# A nanobody on the helical face of EJF36_00640

A lysine stands out from one helix of EJF36_00640, an RNA-binding protein from Bacillaceae. Its long carbon stem offers a surface to lean against, and its charged tip can pair with an acid. Our nanobody starts out covering this lysine and the valines beside it.

The target, possibly one domain of the full protein: MSYEKVSQASKIIIGTKQTVKALKHGEVAEVLVAKDANQSLTVKVVSVAKEQNIPVTIVDSMKKLGKVSGIEVGAATVAILR

The starting nanobody: QVQLQESGGGLVQAGGSLRLSCVASGRTFGDYLTVWFRQAPGKERKFVAAIFNKPQAQAESVKGRFTISRDNAKNTVHLQMNSLKPEDTAVYYCHSLSLETTIDYWGKGTQVTVSS

The predicted pose of the binder on its target:
Amino acid sequence: MSYEKVSQASKIIIGTKQTVKALKHGEVAEVLVAKDANQSLTVKVVSVAKEQNIPVTIVDSMKKLGKVSGIEVGAATVAILR
Amino acid sequence: QVQLQESGGGLVQAGGSLRLSCVASGRTFGDYLTVWFRQAPGKERKFVAAIFNKPQAQAESVKGRFTISRDNAKNTVHLQMNSLKPEDTAVYYCHSLSLETTIDYWGKGTQVTVSS
Repeated sequence: MSYEKVSQASKIIIGTKQTVKALKHGEVAEVLVAKDANQSLTVKVVSVAKEQNIPVTIVDSMKKLGKVSGIEVGAATVAILR
Repeated sequence: QVQLQESGGGLVQAGGSLRLSCVASGRTFGDYLTVWFRQAPGKERKFVAAIFNKPQAQAESVKGRFTISRDNAKNTVHLQMNSLKPEDTAVYYCHSLSLETTIDYWGKGTQVTVSS
């Protein structure tokens, strides 16, 4: 369910820095964050998203999140764009 | 059901201190991210500080002046606010996010007013 949203999305951003940038520009509909990611990265994304009332979904694995995002490495953060 | 209750707000002169508390009632949050936000009149809500098991981050505008901490025995998160400025005047909100269920909780807020 949660991972499937990423694979079905037409436009995504991968990465914590890029997600924060997109959030500040109002481009993001939803954010997914892996709970096995570094906690400082999680805090940064959640803080910015919740300032703007953007939904945040916690998923259990960076490896799975990377895979459904179409990359060969793990992903801590993925943004689904508007 | 979990409820968050903030307390410790009030009126203080610039340079003074306040200690805010956010108490979770009901079940304990094990691995919850807790964040303080503040919202000044007519402004958007802004991040202040965040904690998991230890302090994780704070806004540049409060760096060196505010300290976030957690008392697990009491299910309480504190925000110690020192060297307060009129710009710190806002309603302060406690927010907690469960890393297991994605369910988040908001407190009702506590008013902090710093007079010059």

Every structure here is predicted, and every effect on binding is judged by computation, with nothing measured. Numbering runs sequentially along each chain and follows no antibody scheme.

The lysine is the target's K50, which forms a salt bridge with binder D104. Along the same helix lie Q39, S40, T42, V43, K44, V46, S47 and E51, while target V56 and I58 sit on a neighboring strand. In each round, a script makes one or more swaps in the template, the best design so far.

## CDR2 on the helix, CDR3 on the strand

Round 1. True or false: compared with the starting design, F52L/P55S/L97F changes binding very little.

Prediction: false, binding improves greatly. In CDR2, F52 meets only the target's Q39, whereas the flexible L52 also reaches T42 and V43. P55 has no lasting contact, but S55 settles against target Q39 and S40 and hydrogen bonds to the S40 backbone. In CDR3, F97 keeps leucine's contacts with target V46 and I58 and adds K50 and V56, a largely greasy patch that plausibly suits a broad ring.

Binder N53 also gains a hydrogen bond to target Q39, while binder A50, Q56 and L99 loosen their contacts. The swaps share the credit, and all are carried into the new template.

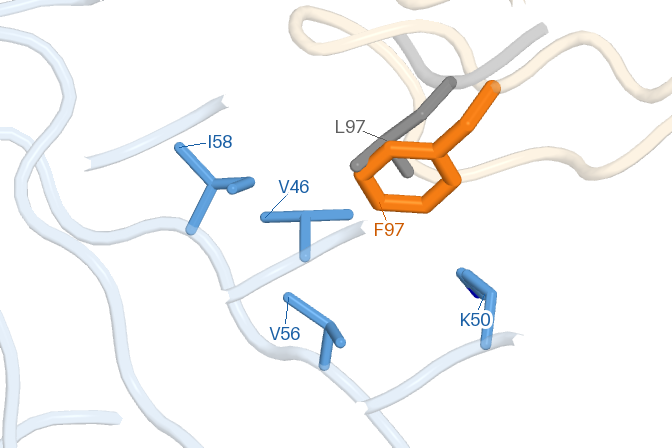
L97F beside target V46, K50, V56 and I58, with the old side chain gray, the new one orange and the target's residues blue. Each close-up shows one of several predicted models, with close polar atoms joined by dashes; the text counts only contacts that most of the models share.

Round 2. What happens to binding in the N53Y variant?

Prediction: it likely drops sharply. The CDR2 asparagine hydrogen bonds to target Q39, and tyrosine merely rests against that residue. A small amide seems a better partner for the glutamine than a bulky ring. The template keeps N53.

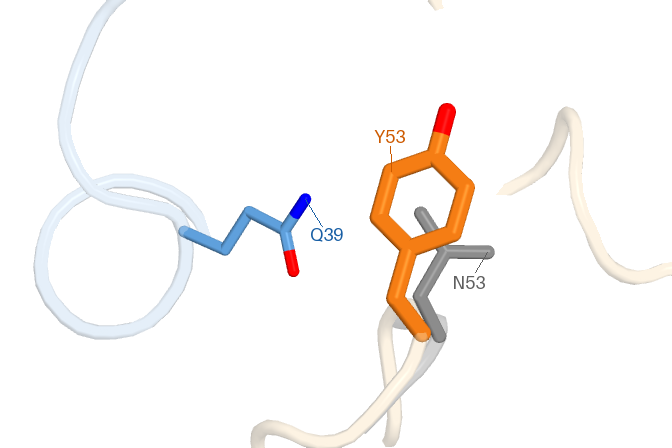
N53Y next to target Q39.

Round 3. Does S55A/F97Y/L99G strengthen the nanobody's hold on the target?

Prediction: no, binding gets weaker. A55 touches target Q39 and V43 but loses serine's bond to the S40 backbone. Y97 hydrogen bonds to target K50 and gives up V46, V56 and I58, perhaps because its hydroxyl sits poorly among nonpolar side chains. CDR3 position 99 only grazes the target with either residue. The nanobody shifts, and none of the swaps is kept.

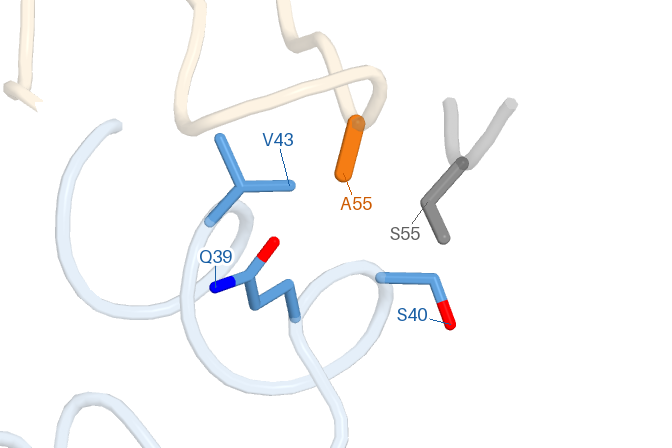
S55A with target Q39, S40 and V43.

Round 4. True or false: T102L leaves binding much as it is in the template.

Prediction: false, binding deteriorates badly. T102 in CDR3 lies against target I58, while the leucine only brushes V56. Threonine branches close to the backbone and may suit the local shape of the loop, so a greasier residue need not fit better. T102 stays.

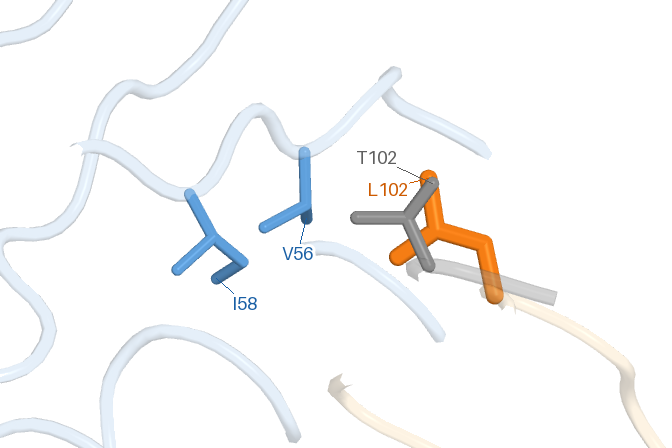
T102L near target V56 and I58.

## Around the target's V43 and K44

Round 5. How does binding respond to L33F/A50I/L52A?

Prediction: it likely falls a long way. In CDR1, F33 keeps leucine's contacts with target V43 and V46 and adds I58. In CDR2, I50 reaches target V46 where alanine hardly touches the helix, and A52 retains Q39 but loses T42 and V43.

The nanobody shifts, and framework R45 loses its hydrogen bonds to the target's K50 backbone and to the target's own N53. Extra bulk in the middle may pry that edge away. The template is unchanged.

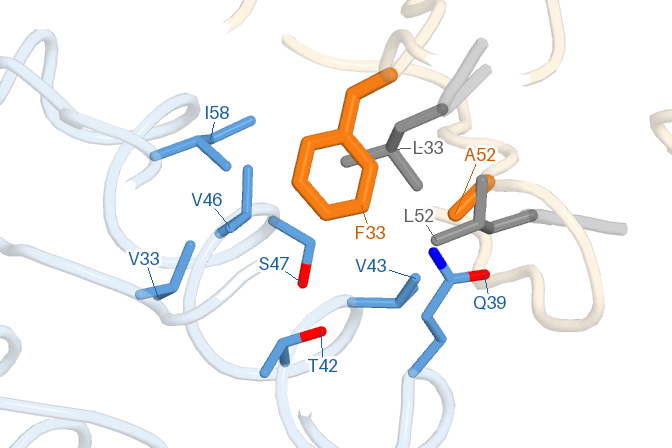
L33F and L52A along target Q39, T42, V43, V46 and I58.

Round 6. Does N53R/S55N/Q58Y tighten binding?

Prediction: no, binding becomes much weaker. All these swaps are in CDR2. R53 skims target Q39 without asparagine's hydrogen bond, and N55 stays against Q39 and S40 without serine's backbone bond. Y58 grazes target K44, where glutamine has no steady contact. Binder F47 and A57 also meet K44, but that apparently cannot replace the lost polar pairings. The variant is dropped.

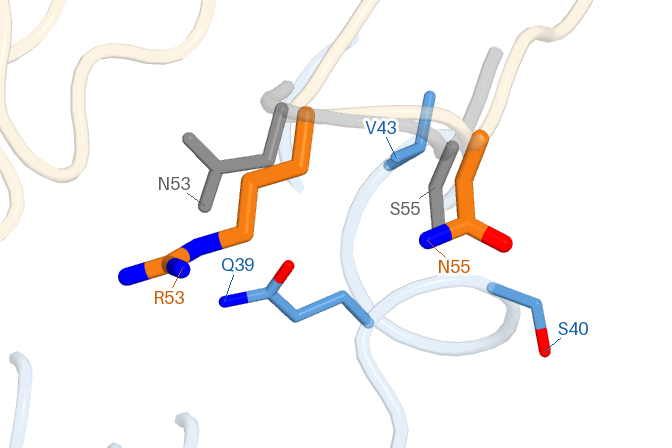
S55N and N53R beside target Q39, S40 and V43.

Round 7. True or false: A57D makes little difference to binding.

Prediction: false, binding improves. The CDR2 alanine only brushes target V43, and aspartate lightly touches V43 and K44. Such faint contacts explain little. A negative charge near the lysine may help, although no salt bridge appears. D57 joins the template.

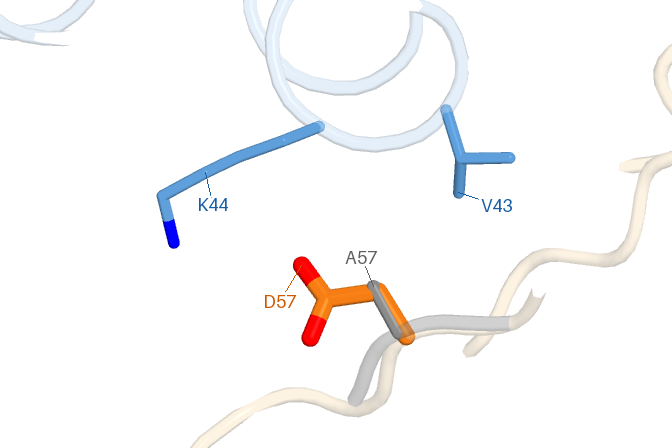
A57D near target V43 and K44.

Round 8. What happens to binding with T28S/N53G/T102L?

Prediction: it likely goes down steeply. CDR1 position 28 has no stable target contact before or after. G53 has no side chain to hydrogen bond with target Q39, and L102 this time keeps threonine's contact with target I58. The missing bond is the visible loss, but the blame cannot be divided here. The template stands.

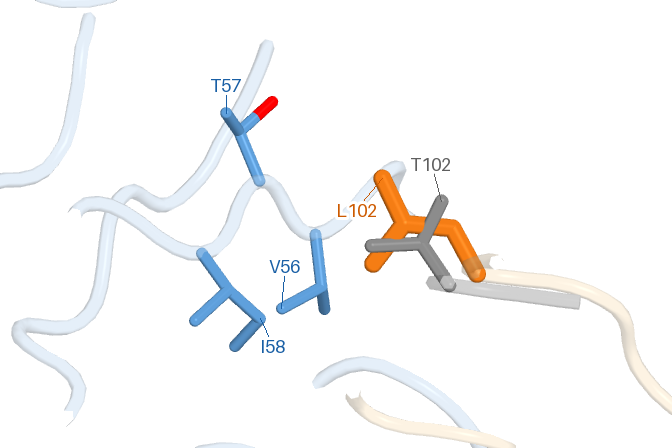
T102L with target V56, T57 and I58.

## CDR1 and the patch beside K50

Round 9. Does D31E/L33F/F97M give the nanobody a firmer grip?

Prediction: no, binding is far weaker. The template's D31, in CDR1, hydrogen bonds to target Q39, but the longer glutamate finds no steady partner. F33 adds target T42 to V43 and V46. M97 keeps target V56 and I58 but loses V46 and K50, suggesting that a slender chain covers this patch less well than a ring. Framework R45 and F47 also lose hydrogen bonds, to the target's K50 backbone and E51 respectively. Nothing carries forward.

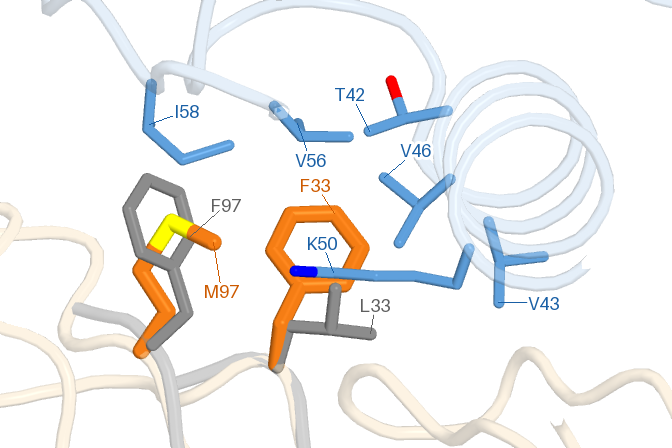
F97M and L33F near target V43, V46, K50, V56 and I58, with the old binder laid onto the new pose.

Round 10. True or false: binding barely moves with N53Q/Q56I/F97D.

Prediction: false, it deteriorates severely. Q53 preserves the hydrogen bond to target Q39, and CDR2 position 56 skims V43 as either glutamine or isoleucine. D97 forms a salt bridge with target K50 but abandons the ring's contacts with V46, V56 and I58, and the nanobody shifts. A new charge pair is probably poor payment for that nonpolar surface, though F97D is not tested alone. We keep the template.

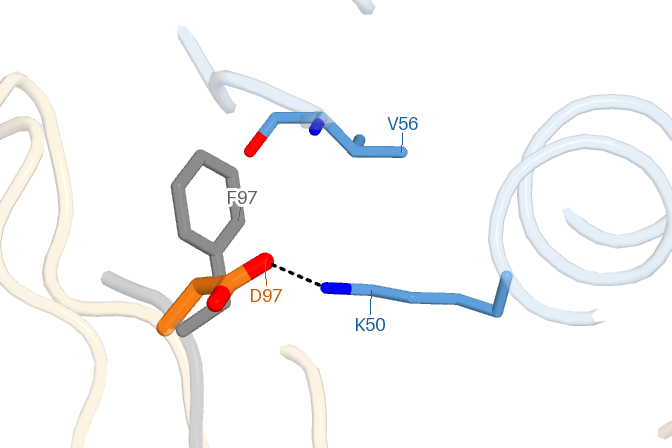
F97D by target K50 and V56, with the old binder laid onto the new pose.

Round 11. What does V35S do to binding?

Prediction: it likely stays put. V35, at the end of CDR1, hardly reaches target S47, and serine makes no consistent contact, so there seems little to lose. The template retains valine.

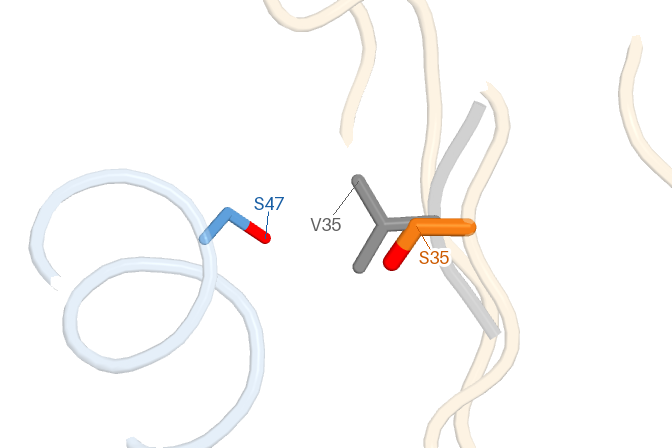
V35S near target S47.

Round 12. Does L33R/L52P/F97M strengthen binding?

Prediction: no, it is much weaker. The model cannot place this variant reliably, so its contacts are unknown. In the template, L33, L52 and F97 together cover target T42, V43 and V46. Arginine brings charge to that surface, proline constrains the CDR2 backbone and methionine removes the ring, and any of these could contribute. The swaps are discarded.

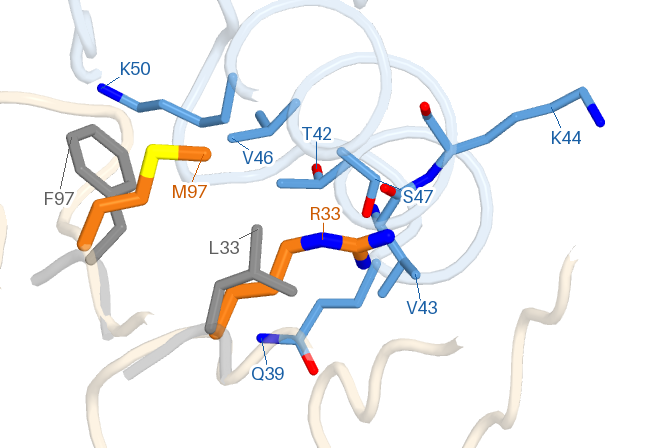
L33R and F97M by target V43, V46 and K50, with the variant laid onto the earlier design's pose.

Round 13. True or false: D57E/F97Y/L99F has little effect on binding.

Prediction: false, binding suffers heavily. E57 makes fuller contact with target K44 than aspartate does, and F99 reaches V46 and I58 where leucine only grazes the surface. Y97 keeps target V46 and K50 but loses V56 and I58. Tyrosine also loses these strand residues in round 3, which hints that its hydroxyl is unwelcome. Elsewhere, binder L33 slips off target V43 and binder L52 off T42. The template remains.

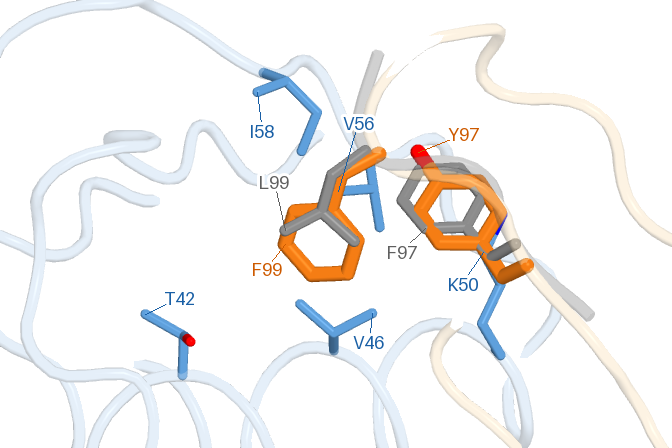
F97Y and L99F among target T42, V46, K50, V56 and I58.

Round 14. How does binding change in Q56R/D57G/F97K?

Prediction: it likely goes down a great deal. No trustworthy pose emerges to show new contacts. The swaps remove the acid near target K44, add arginine next door and put lysine in place of the ring against target K50. Charge repulsion and lost nonpolar contact are both plausible causes. None is adopted.

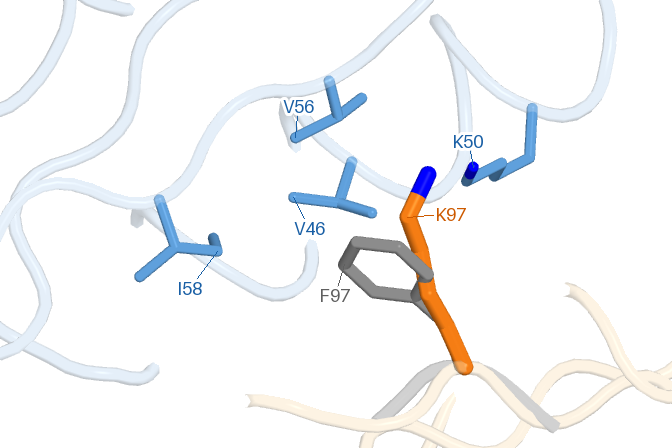
F97K beside target V46, K50, V56 and I58, with the variant laid onto the earlier design's pose.

## The rim around Q39 and I58

Round 15. Does Q56T help the nanobody hold on?

Prediction: no, binding gets weaker. Both side chains only brush target V43, but neighboring binder S55 loses its hydrogen bond to the target's S40 backbone. Position 56 may therefore matter through the shape of CDR2 more than through its own contact. Q56 stays.

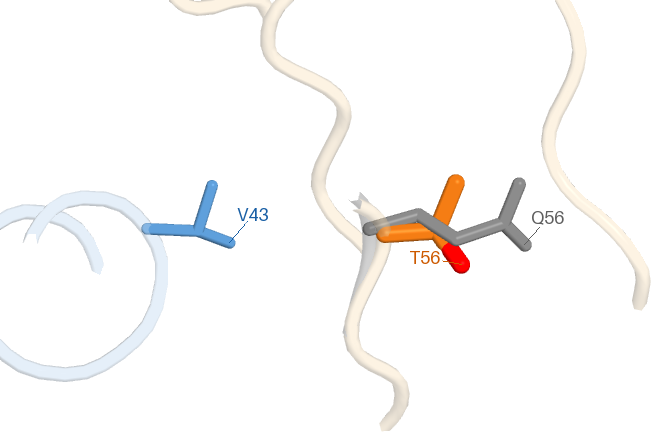
Q56T next to target V43.

Round 16. True or false: N53G by itself hardly alters binding.

Prediction: false, binding deteriorates. Glycine loses the hydrogen bond to target Q39, and a new contact between binder L99 and target I58 does not appear to compensate. The decline is milder than with tyrosine in round 2, consistent with bulk adding a penalty to the missing bond. N53 is retained.

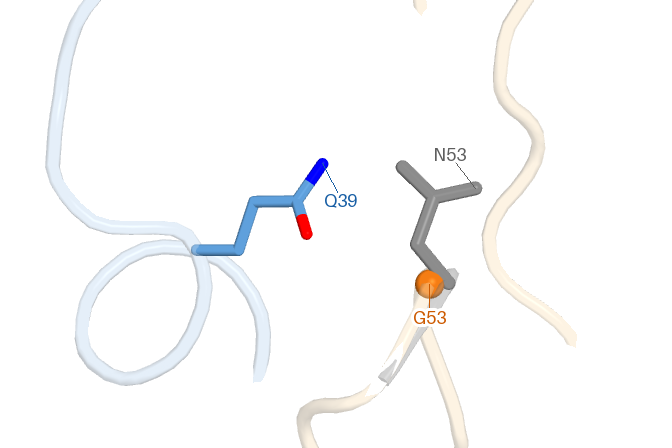
N53G beside target Q39.

Round 17. What happens to binding when T102L is made alone in the D57 template?

Prediction: it likely goes down, though less steeply than in round 4. Leucine touches target I58 here just as threonine does, so the contacts do not explain the decline. Threonine's shape or hydroxyl may support CDR3, and it stays in the template.

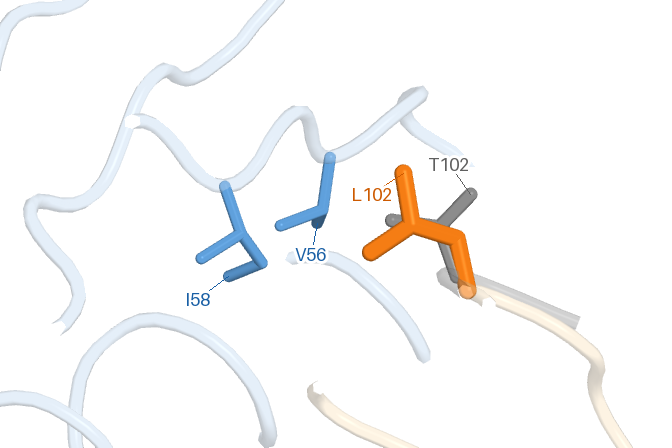
T102L against target V56 and I58.

Round 18. Does D31S/L52F/D104T make binding stronger?

Prediction: no, it becomes far weaker, and the complex is too uncertain to read contacts from. The swaps remove the acid bonded to target Q39, restore the phenylalanine that missed T42 and V43 at the start, and remove CDR3's salt bridge to target K50. Their separate costs are unknown, and the variant is set aside.

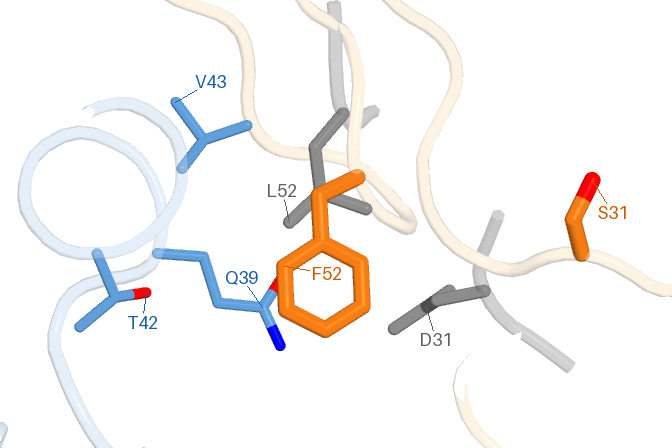
L52F and D31S with target Q39, T42 and V43.

Round 19. True or false: L33W/A50L/S55Y leaves binding about the same.

Prediction: false, binding declines. W33 adds target T42 and I58 to leucine's contacts, and L50 presses on V43, V46 and S47 where alanine scarcely reaches. Y55 adds target V43 but loses the S40 backbone bond. The nanobody shifts, and binder D57 gains a hydrogen bond to target S47. As in round 5, however, binder R45 loses its bonds to the target's K50 backbone and N53. Larger side chains seem to gain local contact at the expense of the overall fit, and they are not kept.

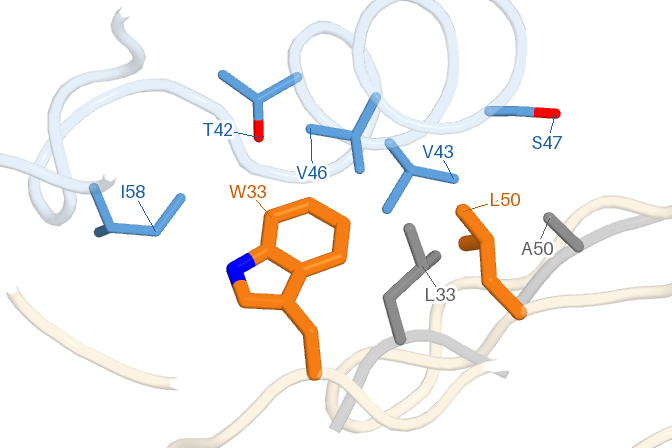
L33W and A50L across target T42, V43, V46, S47 and I58.

## The whole interface

The best design is the round 7 template, F52L/P55S/A57D/L97F. It is predicted to bind far better than the start, with moderate confidence in the modelled interface.

Its sequence: QVQLQESGGGLVQAGGSLRLSCVASGRTFGDYLTVWFRQAPGKERKFVAAILNKSQDQAESVKGRFTISRDNAKNTVHLQMNSLKPEDTAVYYCHSFSLETTIDYWGKGTQVTVSS

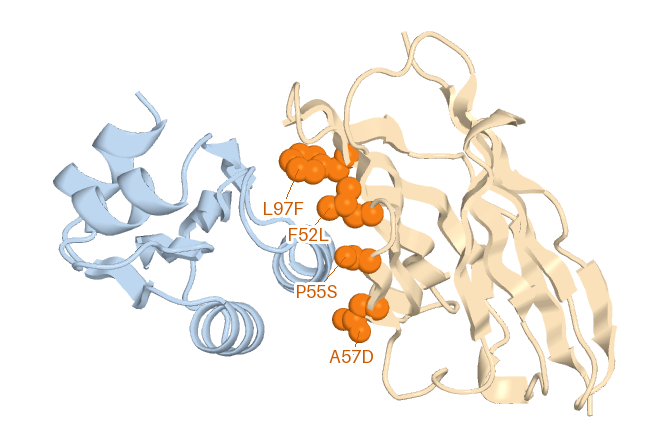
The final complex, with the target pale blue, the binder pale orange and side chains that differ from the start as orange spheres.

## What this target wants

The predictions favor nonpolar coverage in the middle: leucines at binder positions 33 and 52 over the target's V43, and phenylalanine at 97 spanning target V46, K50, V56 and I58. Every variant replacing one of these fares worse, though always with other swaps present.

Around that center, they favor compact polar side chains. Binder D31 and N53 hydrogen bond to target Q39, S55 bonds to the S40 backbone, and D57 sits near K44. Single swaps support N53, Q56, D57 and T102 directly, while binder position 35 tolerates serine. The best design also keeps salt bridges from binder E100 to target K35 and from binder D104 to target K50, with framework F37, R45 and F47 holding the K50 and E51 end of the helix.

The predictions argue against extra bulk at binder positions 33 and 50, a hydroxyl or charge at 97, leucine at 102, and swaps that give up the hydrogen bonds around target Q39 and S40. New contacts are no bargain in these models when the rest of the nanobody has to move to make them.